# A nanobody against alcohol dehydrogenase 2

The starting design is a nanobody that sits against a largely helical patch of alcohol dehydrogenase 2 from Pseudomonadota. All structures and binding outcomes here come from computation, and none is measured.

Target sequence: MGATAFQKGLGGMHALAHPIGALFDSHHGMTNATLMPYVLAFNQSAIEQRIARLAAYMGLPDASFEGFLQFVLRLRALVGVPHTLGELGVDATRSDEIAEMAVQDPSAGGNPIRFDLSAAKQILAKAFAGVIG

Starting nanobody: EVQLVESGGGLVQPGGSLRLSCAASGFTQSIDVMAWFRQAPGKEREFVAESNKRGKPVYGASVVGRFTMSRDDSKNTVYLQMNSLRAEDTAVYYCAALRLIGGGKYEVYWGQGTLVTVSS

Predicted structure:
Amino acid sequence: MGATAFQKGLGGMHALAHPIGALFDSHHGMTNATLMPYVLAFNQSAIEQRIARLAAYMGLPDASFEGFLQFVLRLRALVGVPHTLGELGVDATRSDEIAEMAVQDPSAGGNPIRFDLSAAKQILAKAFAGVIG
Amino acid sequence: EVQLVESGGGLVQPGGSLRLSCAASGFTQSIDVMAWFRQAPGKEREFVAESNKRGKPVYGASVVGRFTMSRDDSKNTVYLQMNSLRAEDTAVYYCAALRLIGGGKYEVYWGQGTLVTVSS
Repeated sequence: MGATAFQKGLGGMHALAHPIGALFDSHHGMTNATLMPYVLAFNQSAIEQRIARLAAYMGLPDASFEGFLQFVLRLRALVGVPHTLGELGVDATRSDEIAEMAVQDPSAGGNPIRFDLSAAKQILAKAFAGVIG
Repeated sequence: EVQLVESGGGLVQPGGSLRLSCAASGFTQSIDVMAWFRQAPGKEREFVAESNKRGKPVYGASVVGRFTMSRDDSKNTVYLQMNSLRAEDTAVYYCAALRLIGGGKYEVYWGQGTLVTVSS
């Protein structure tokens, strides 16, 4: 999979994963994987066609953004990635602190959609609720 | 209860072929996706293939072009045809079944595994 180029397009995921790792001593890769579907959904309008082309390249039977998102969700479940940040061990009461740290993170500028405090809070809210999209 | 039983593993020479089977039983709800994973000694489980009911299977990069996944709905069985086998294909091969339970969360069932050894 062309994971390196794809991951660079999700600056918000990395920007959130850094403070979560620092505050809760969580594994960075596991934290990224937990956040990924929520960050994908947040960025959908900016990346939909790029993701659909990636899905087609991978040979997904549904070569669309939704097909890719479902593939990510299945792969996460198979390797034991938690569905929500709460299941990962992140304290939801510190959500504002995490968001403030994330928007100052060097990776924040690499997100397809402007990654400001509102964006960080929206992504975190969905990731704690377990609601994709 | 859902049970997944893999079979067809064994010893084969490089360049050879094997066909693995995974028989599913005991489920009361439909299974959305069936998958194959493998685990070589000392390594993490590696994605091999998956198939839903509607589309072509998806393959991991290390096996694409050499492995083919298929299914026989009349027997509740999925297959993995493994051709052009290499020493690095040596692993325990696991079947998995995934059911979407809502909100993007999947429930996962695993089989016990079947050993494939590729050695001259």

Residues are numbered sequentially along each chain, without antibody-specific numbering. The target's Arg74 forms a salt bridge with the binder's Glu50 and is flanked by the binder's Val33, Leu98 and Tyr106. Nearby, the target's Leu78 nestles among hydrophobic framework and loop residues, while CDR3 reaches the target's Gln70, His83 and Glu87. Each mutant is made from, and compared with, the baseline: the best design so far.

1. What does Y106G in CDR3 do? Predicted binding is much weaker, and the baseline stays. The tyrosine hydrogen-bonds to the target's Gln70 and lies against Leu73 and Arg74, whereas the mutant has no reliable placement. Glycine probably costs both those contacts and some loop rigidity.

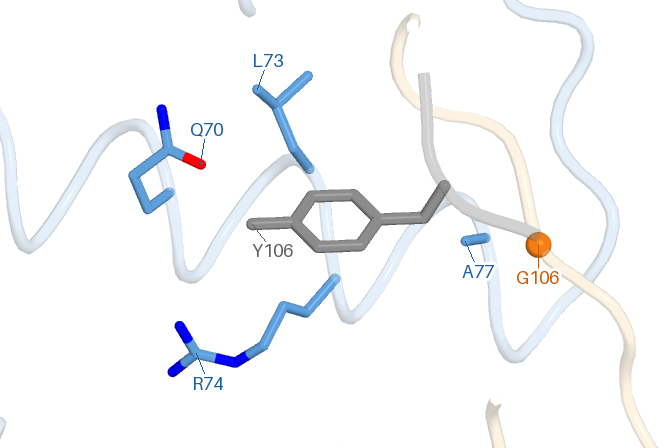
Y106G beside the target's Gln70, Leu73 and Arg74, with the old side chain in gray, the new residue in orange and target residues in blue. Here and below, any dashes link polar atoms that lie close in one sampled model; only those that persist from model to model count as bonds in the text.

2. How does V58F in CDR2 fare alongside K105R in CDR3? Computed binding goes up, making this the new baseline. Valine meets only the target's Leu60, while phenylalanine also covers its Met58, Gly59 and Phe71. Arginine keeps lysine's contact with the target's His83 and salt bridge to Glu87. Broader hydrophobic packing is a plausible cause, though the two changes are not separated.

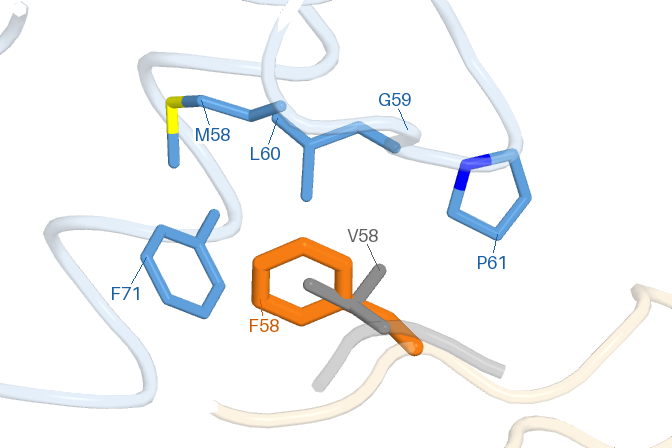
V58F with the target's Met58, Gly59, Leu60 and Phe71.

3. What follows from F58M? The change is predicted to be harmful, so phenylalanine stays. Methionine reaches the target's Leu60 and Phe71 but not its Met58 or Gly59. The binder's Phe37 also loses the target's Val79, and its Glu50 loses Phe71. A broad ring seems to fill this surface better than a flexible chain.

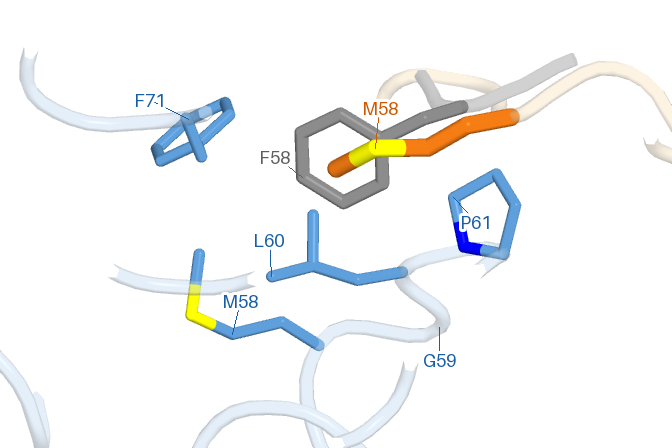
F58M with the target's Met58, Gly59, Leu60 and Phe71.

4. What happens with E50D in CDR2 and R105S? Computed binding drops sharply, and neither is kept. The baseline has salt bridges from these positions to the target's Arg74 and Glu87, but the mutant finds no dependable pose. Aspartate may be too short and serine has no charge, so either could be responsible.

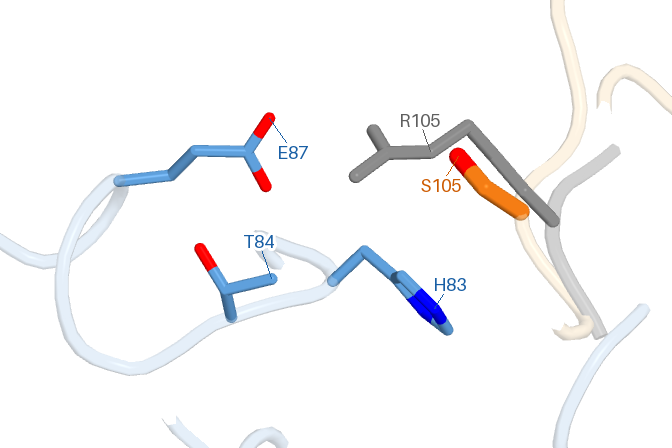
R105S near the target's His83, Thr84 and Glu87.

5. How do E50Y, R105H and the CDR3 change V108Y fare together? Predicted binding is far weaker, and the baseline stands. The mutant cannot be placed with confidence. Both salt-bridging side chains are replaced, and a large ring succeeds the valine beside the target's Ala77. Lost charge pairing and crowding are both possible causes.

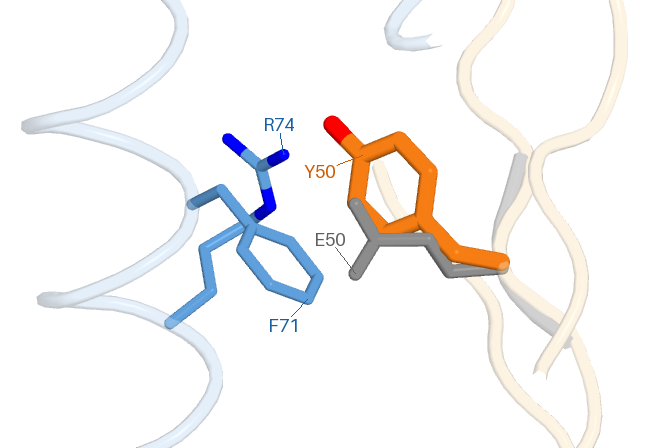
E50Y laid onto the earlier design's pose, with the target's Phe71 and Arg74.

6. What about E50D with Y106P? The pair is predicted to be very harmful and is dropped. No trustworthy pose emerges. Proline cannot reproduce tyrosine's hydrogen bond to the target's Gln70 and may distort CDR3, so the shorter acid's own effect remains unknown.

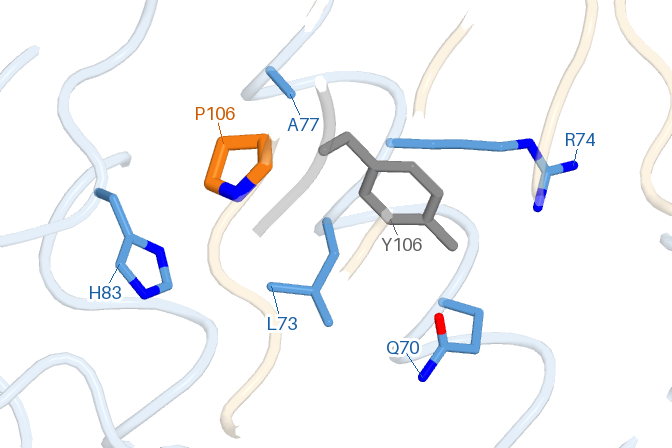
Y106P with the target's Gln70, Leu73 and Arg74.

7. Where do F58V and Y106H lead? Computed binding falls steeply, leaving the baseline in place. The mutant's position on the target is uncertain. Valine at 58 is compatible with the starting pose, which casts suspicion on histidine, a smaller, more polar cover for the target's Leu73 and Arg74. The pairing prevents a firm verdict.

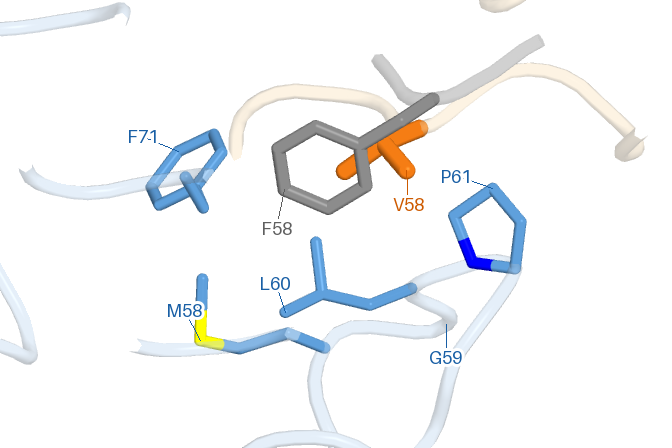
F58V with the target's Met58, Gly59, Leu60 and Phe71.

8. What does G104W in CDR3 do? It is predicted to be harmless but no real help, so glycine stays. Glycine only grazes the target, while tryptophan rests on its Val131 and Ile132. The binder's Val108 gains the target's Leu78, and the backbone hydrogen bond of its Gly103 moves from His83 to Gln70. The loop appears to trade contacts without net benefit.

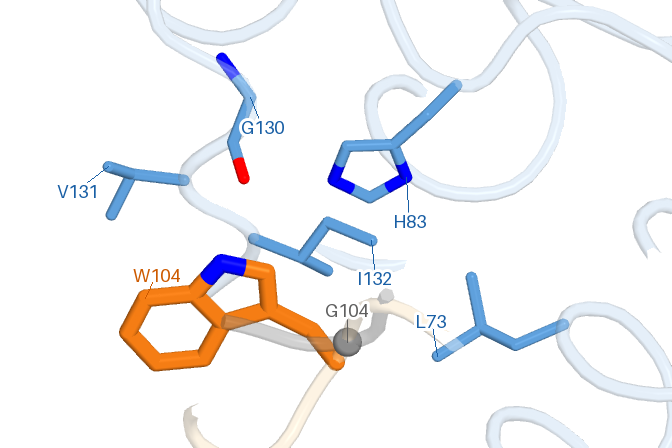
G104W with the target's His83, Val131 and Ile132.

9. And G104F? Predicted binding is about the same, as the baseline remains. Phenylalanine also meets the target's Val131 and Ile132, with the same shifts at binder positions 103 and 108. The binder's Glu50 adds packing against Arg74, while its Phe37 loses Val79. There seems to be room for a ring here, but little reward.

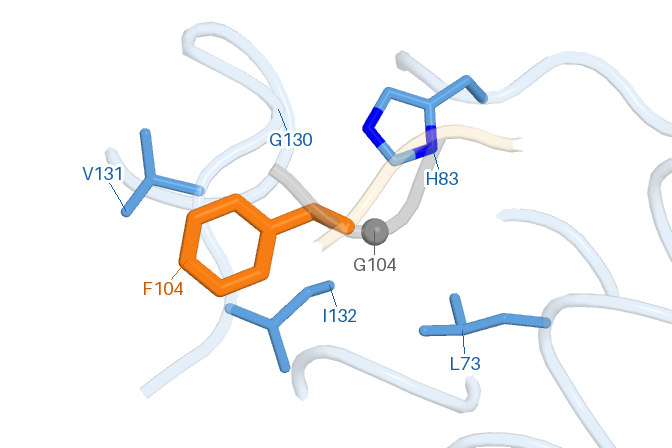
G104F with the target's His83, Val131 and Ile132.

10. How do E50F and K56R, both in CDR2, turn out? Together they are predicted to be very harmful, and neither is retained. The mutant has no convincing pose. Lys56 merely brushes the target's Pro61 and its replacement is conservative, so removing the acid that pairs with Arg74 is the likelier cause.

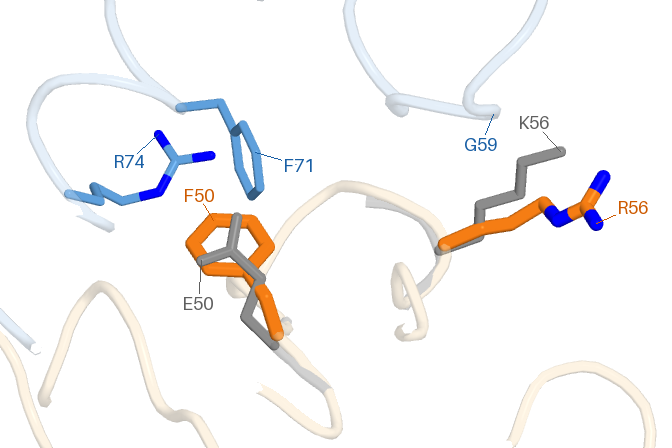
E50F and K56R laid onto the earlier design's pose, with the target's Gly59, Phe71 and Arg74.

11. What is the effect of V108F alone? Computed binding goes down a long way, so valine stays. Valine fits against the target's Ala77, but with phenylalanine no reliable complex is modelled. Both side chains are hydrophobic, suggesting that the trouble is size or shape.

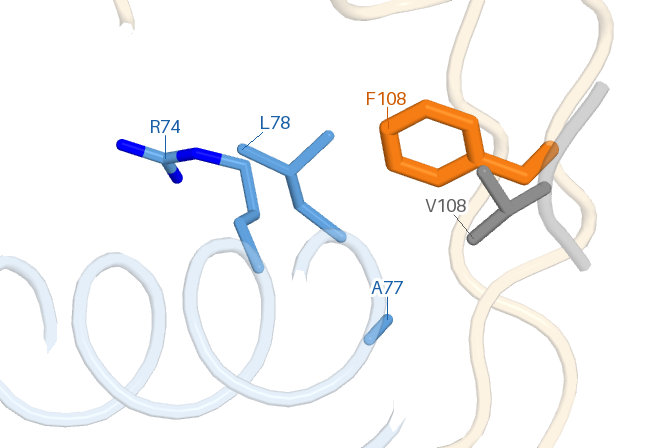
V108F with the target's Arg74, Ala77 and Leu78.

12. How does V33Y in CDR1 fare? It is predicted to be helpful and joins the baseline. Valine simply touches the target's Arg74, whereas tyrosine keeps that contact and adds a hydrogen bond. A ring with a polar tip suits arginine's long, charged side chain, which probably explains the gain.

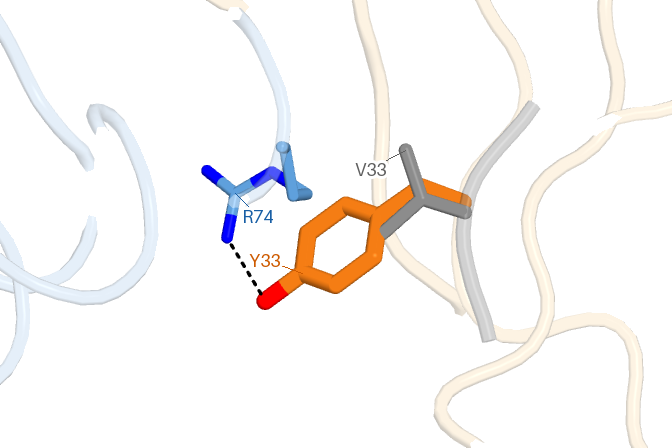
V33Y beside the target's Arg74.

13. What comes of P57A in CDR2 with G103N and Y106W in CDR3? Predicted binding is stronger, and all three are carried forward. Alanine skims the target's Pro61, where proline makes no steady contact. Asparagine preserves the backbone hydrogen bond to His83. Tryptophan, like tyrosine, hydrogen-bonds to the target's Gln70 and covers Leu73 and Arg74. These similar contacts do not explain the gain or single out any change.

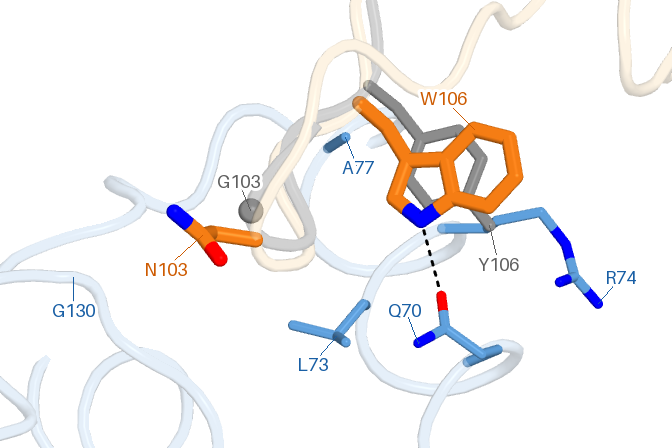
Y106W and G103N with the target's Gln70, Leu73, Arg74 and Gly130.

14. What do E50Q and R105L do? Computed binding goes down sharply, and the baseline holds. Glutamine still touches the target's Phe71, but its link to Arg74 is only a hydrogen bond. Leucine meets His83 without pairing with Glu87. The binder's Phe58 also loses the target's Gly59, and its Asn103 loses the hydrogen bond to His83. With much of the packing intact, the missing charges look important, although their shares are unknown.

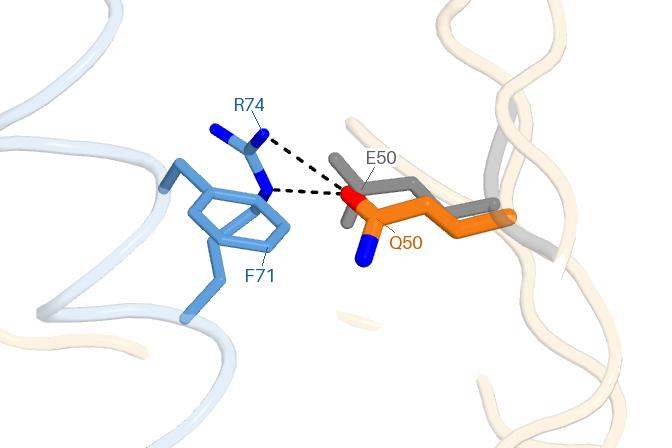
E50Q with the target's Phe71 and Arg74.

15. How do K56N and G104S compare with the baseline? They are predicted to be roughly neutral and are not adopted. Asparagine, like lysine, rests on the target's Pro61. Serine touches the target's Ile132 and hydrogen-bonds to the backbone of Gly130. However, the binder's Tyr33 loses its hydrogen bond to Arg74, and its Asn103 switches from His83 to Gln70. Gains and losses may cancel.

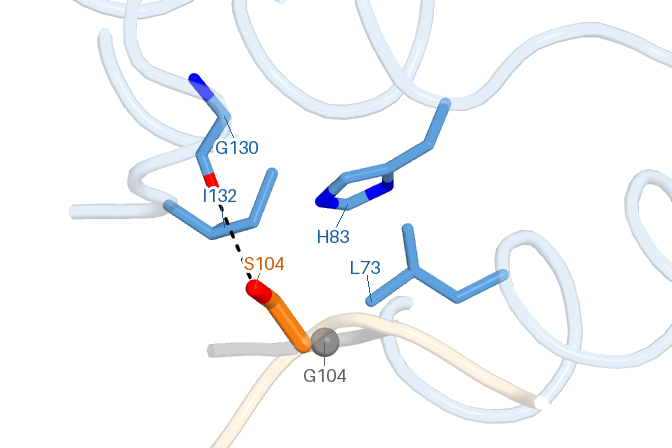
G104S with the target's His83, Gly130 and Ile132.

16. What results from F58L with L98N and N103S in CDR3? Predicted binding is much weaker, so none is kept. Leucine retains the target's Gly59 and Phe71 but loses its Met58 and Leu60. Asn98 still meets the target's Arg74 and Leu78, now placing a polar group against that leucine, while Ser103 keeps the backbone bond to His83. The binder's Trp106 gains packing on Gln70, and its Phe37 loses Val79. Poorer hydrophobic cover at 58, 98 or both is a reasonable explanation.

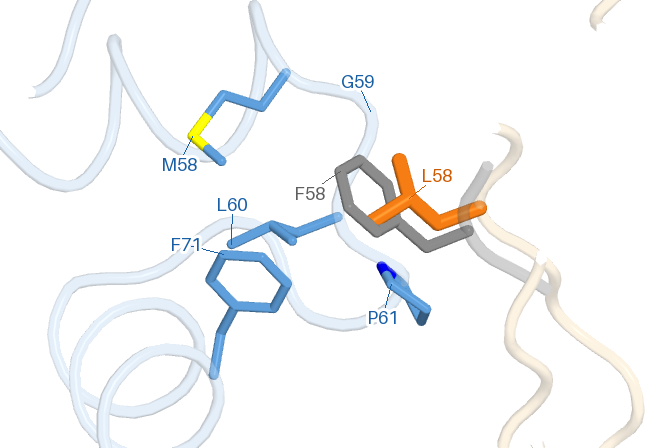
F58L with the target's Met58, Gly59, Leu60 and Phe71.

The best design overall is mutant 13, which carries V33Y, P57A, V58F, G103N, K105R and Y106W. Its interface is modelled with confidence, and its predicted binding is far stronger than that of the starting design.

Final nanobody: EVQLVESGGGLVQPGGSLRLSCAASGFTQSIDYMAWFRQAPGKEREFVAESNKRGKAFYGASVVGRFTMSRDDSKNTVYLQMNSLRAEDTAVYYCAALRLIGNGRWEVYWGQGTLVTVSS

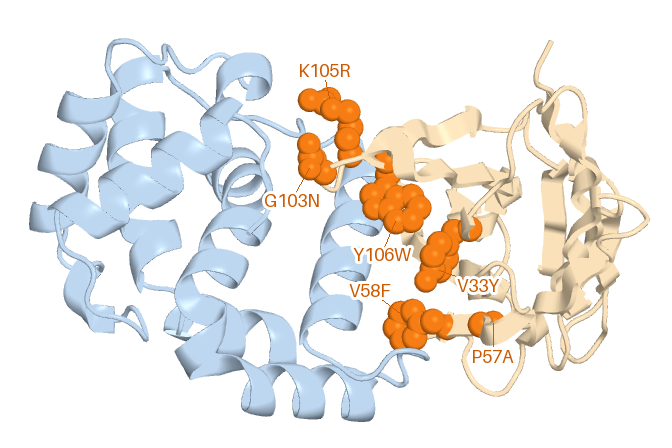
The final complex, with the target in pale blue, the binder in pale orange and side chains that differ from the start as orange spheres.

Against this target, the predictions favor surrounding Arg74 with the binder's Glu50 for charge, Tyr33 for hydrogen bonding, and Leu98 and Trp106 for packing. Binder position 106 suits tyrosine or tryptophan, large rings that also hydrogen-bond to the target's Gln70. Position 58 does best with phenylalanine, spread over the target's Met58, Gly59, Leu60 and Phe71. Position 105 suits a long, positive side chain facing the target's Glu87. The binder's Phe37, Leu98, Val108 and Trp110 supply hydrophobic cover for the target's Leu78, while position 104 accepts several side chains without clear benefit.

The predictions argue against glycine at 106, a bulky ring at 108 and smaller side chains in place of the binder's Phe58. They also discourage shortening or neutralizing the binder's Glu50 and removing the charge at 105, though those changes appear only in combinations.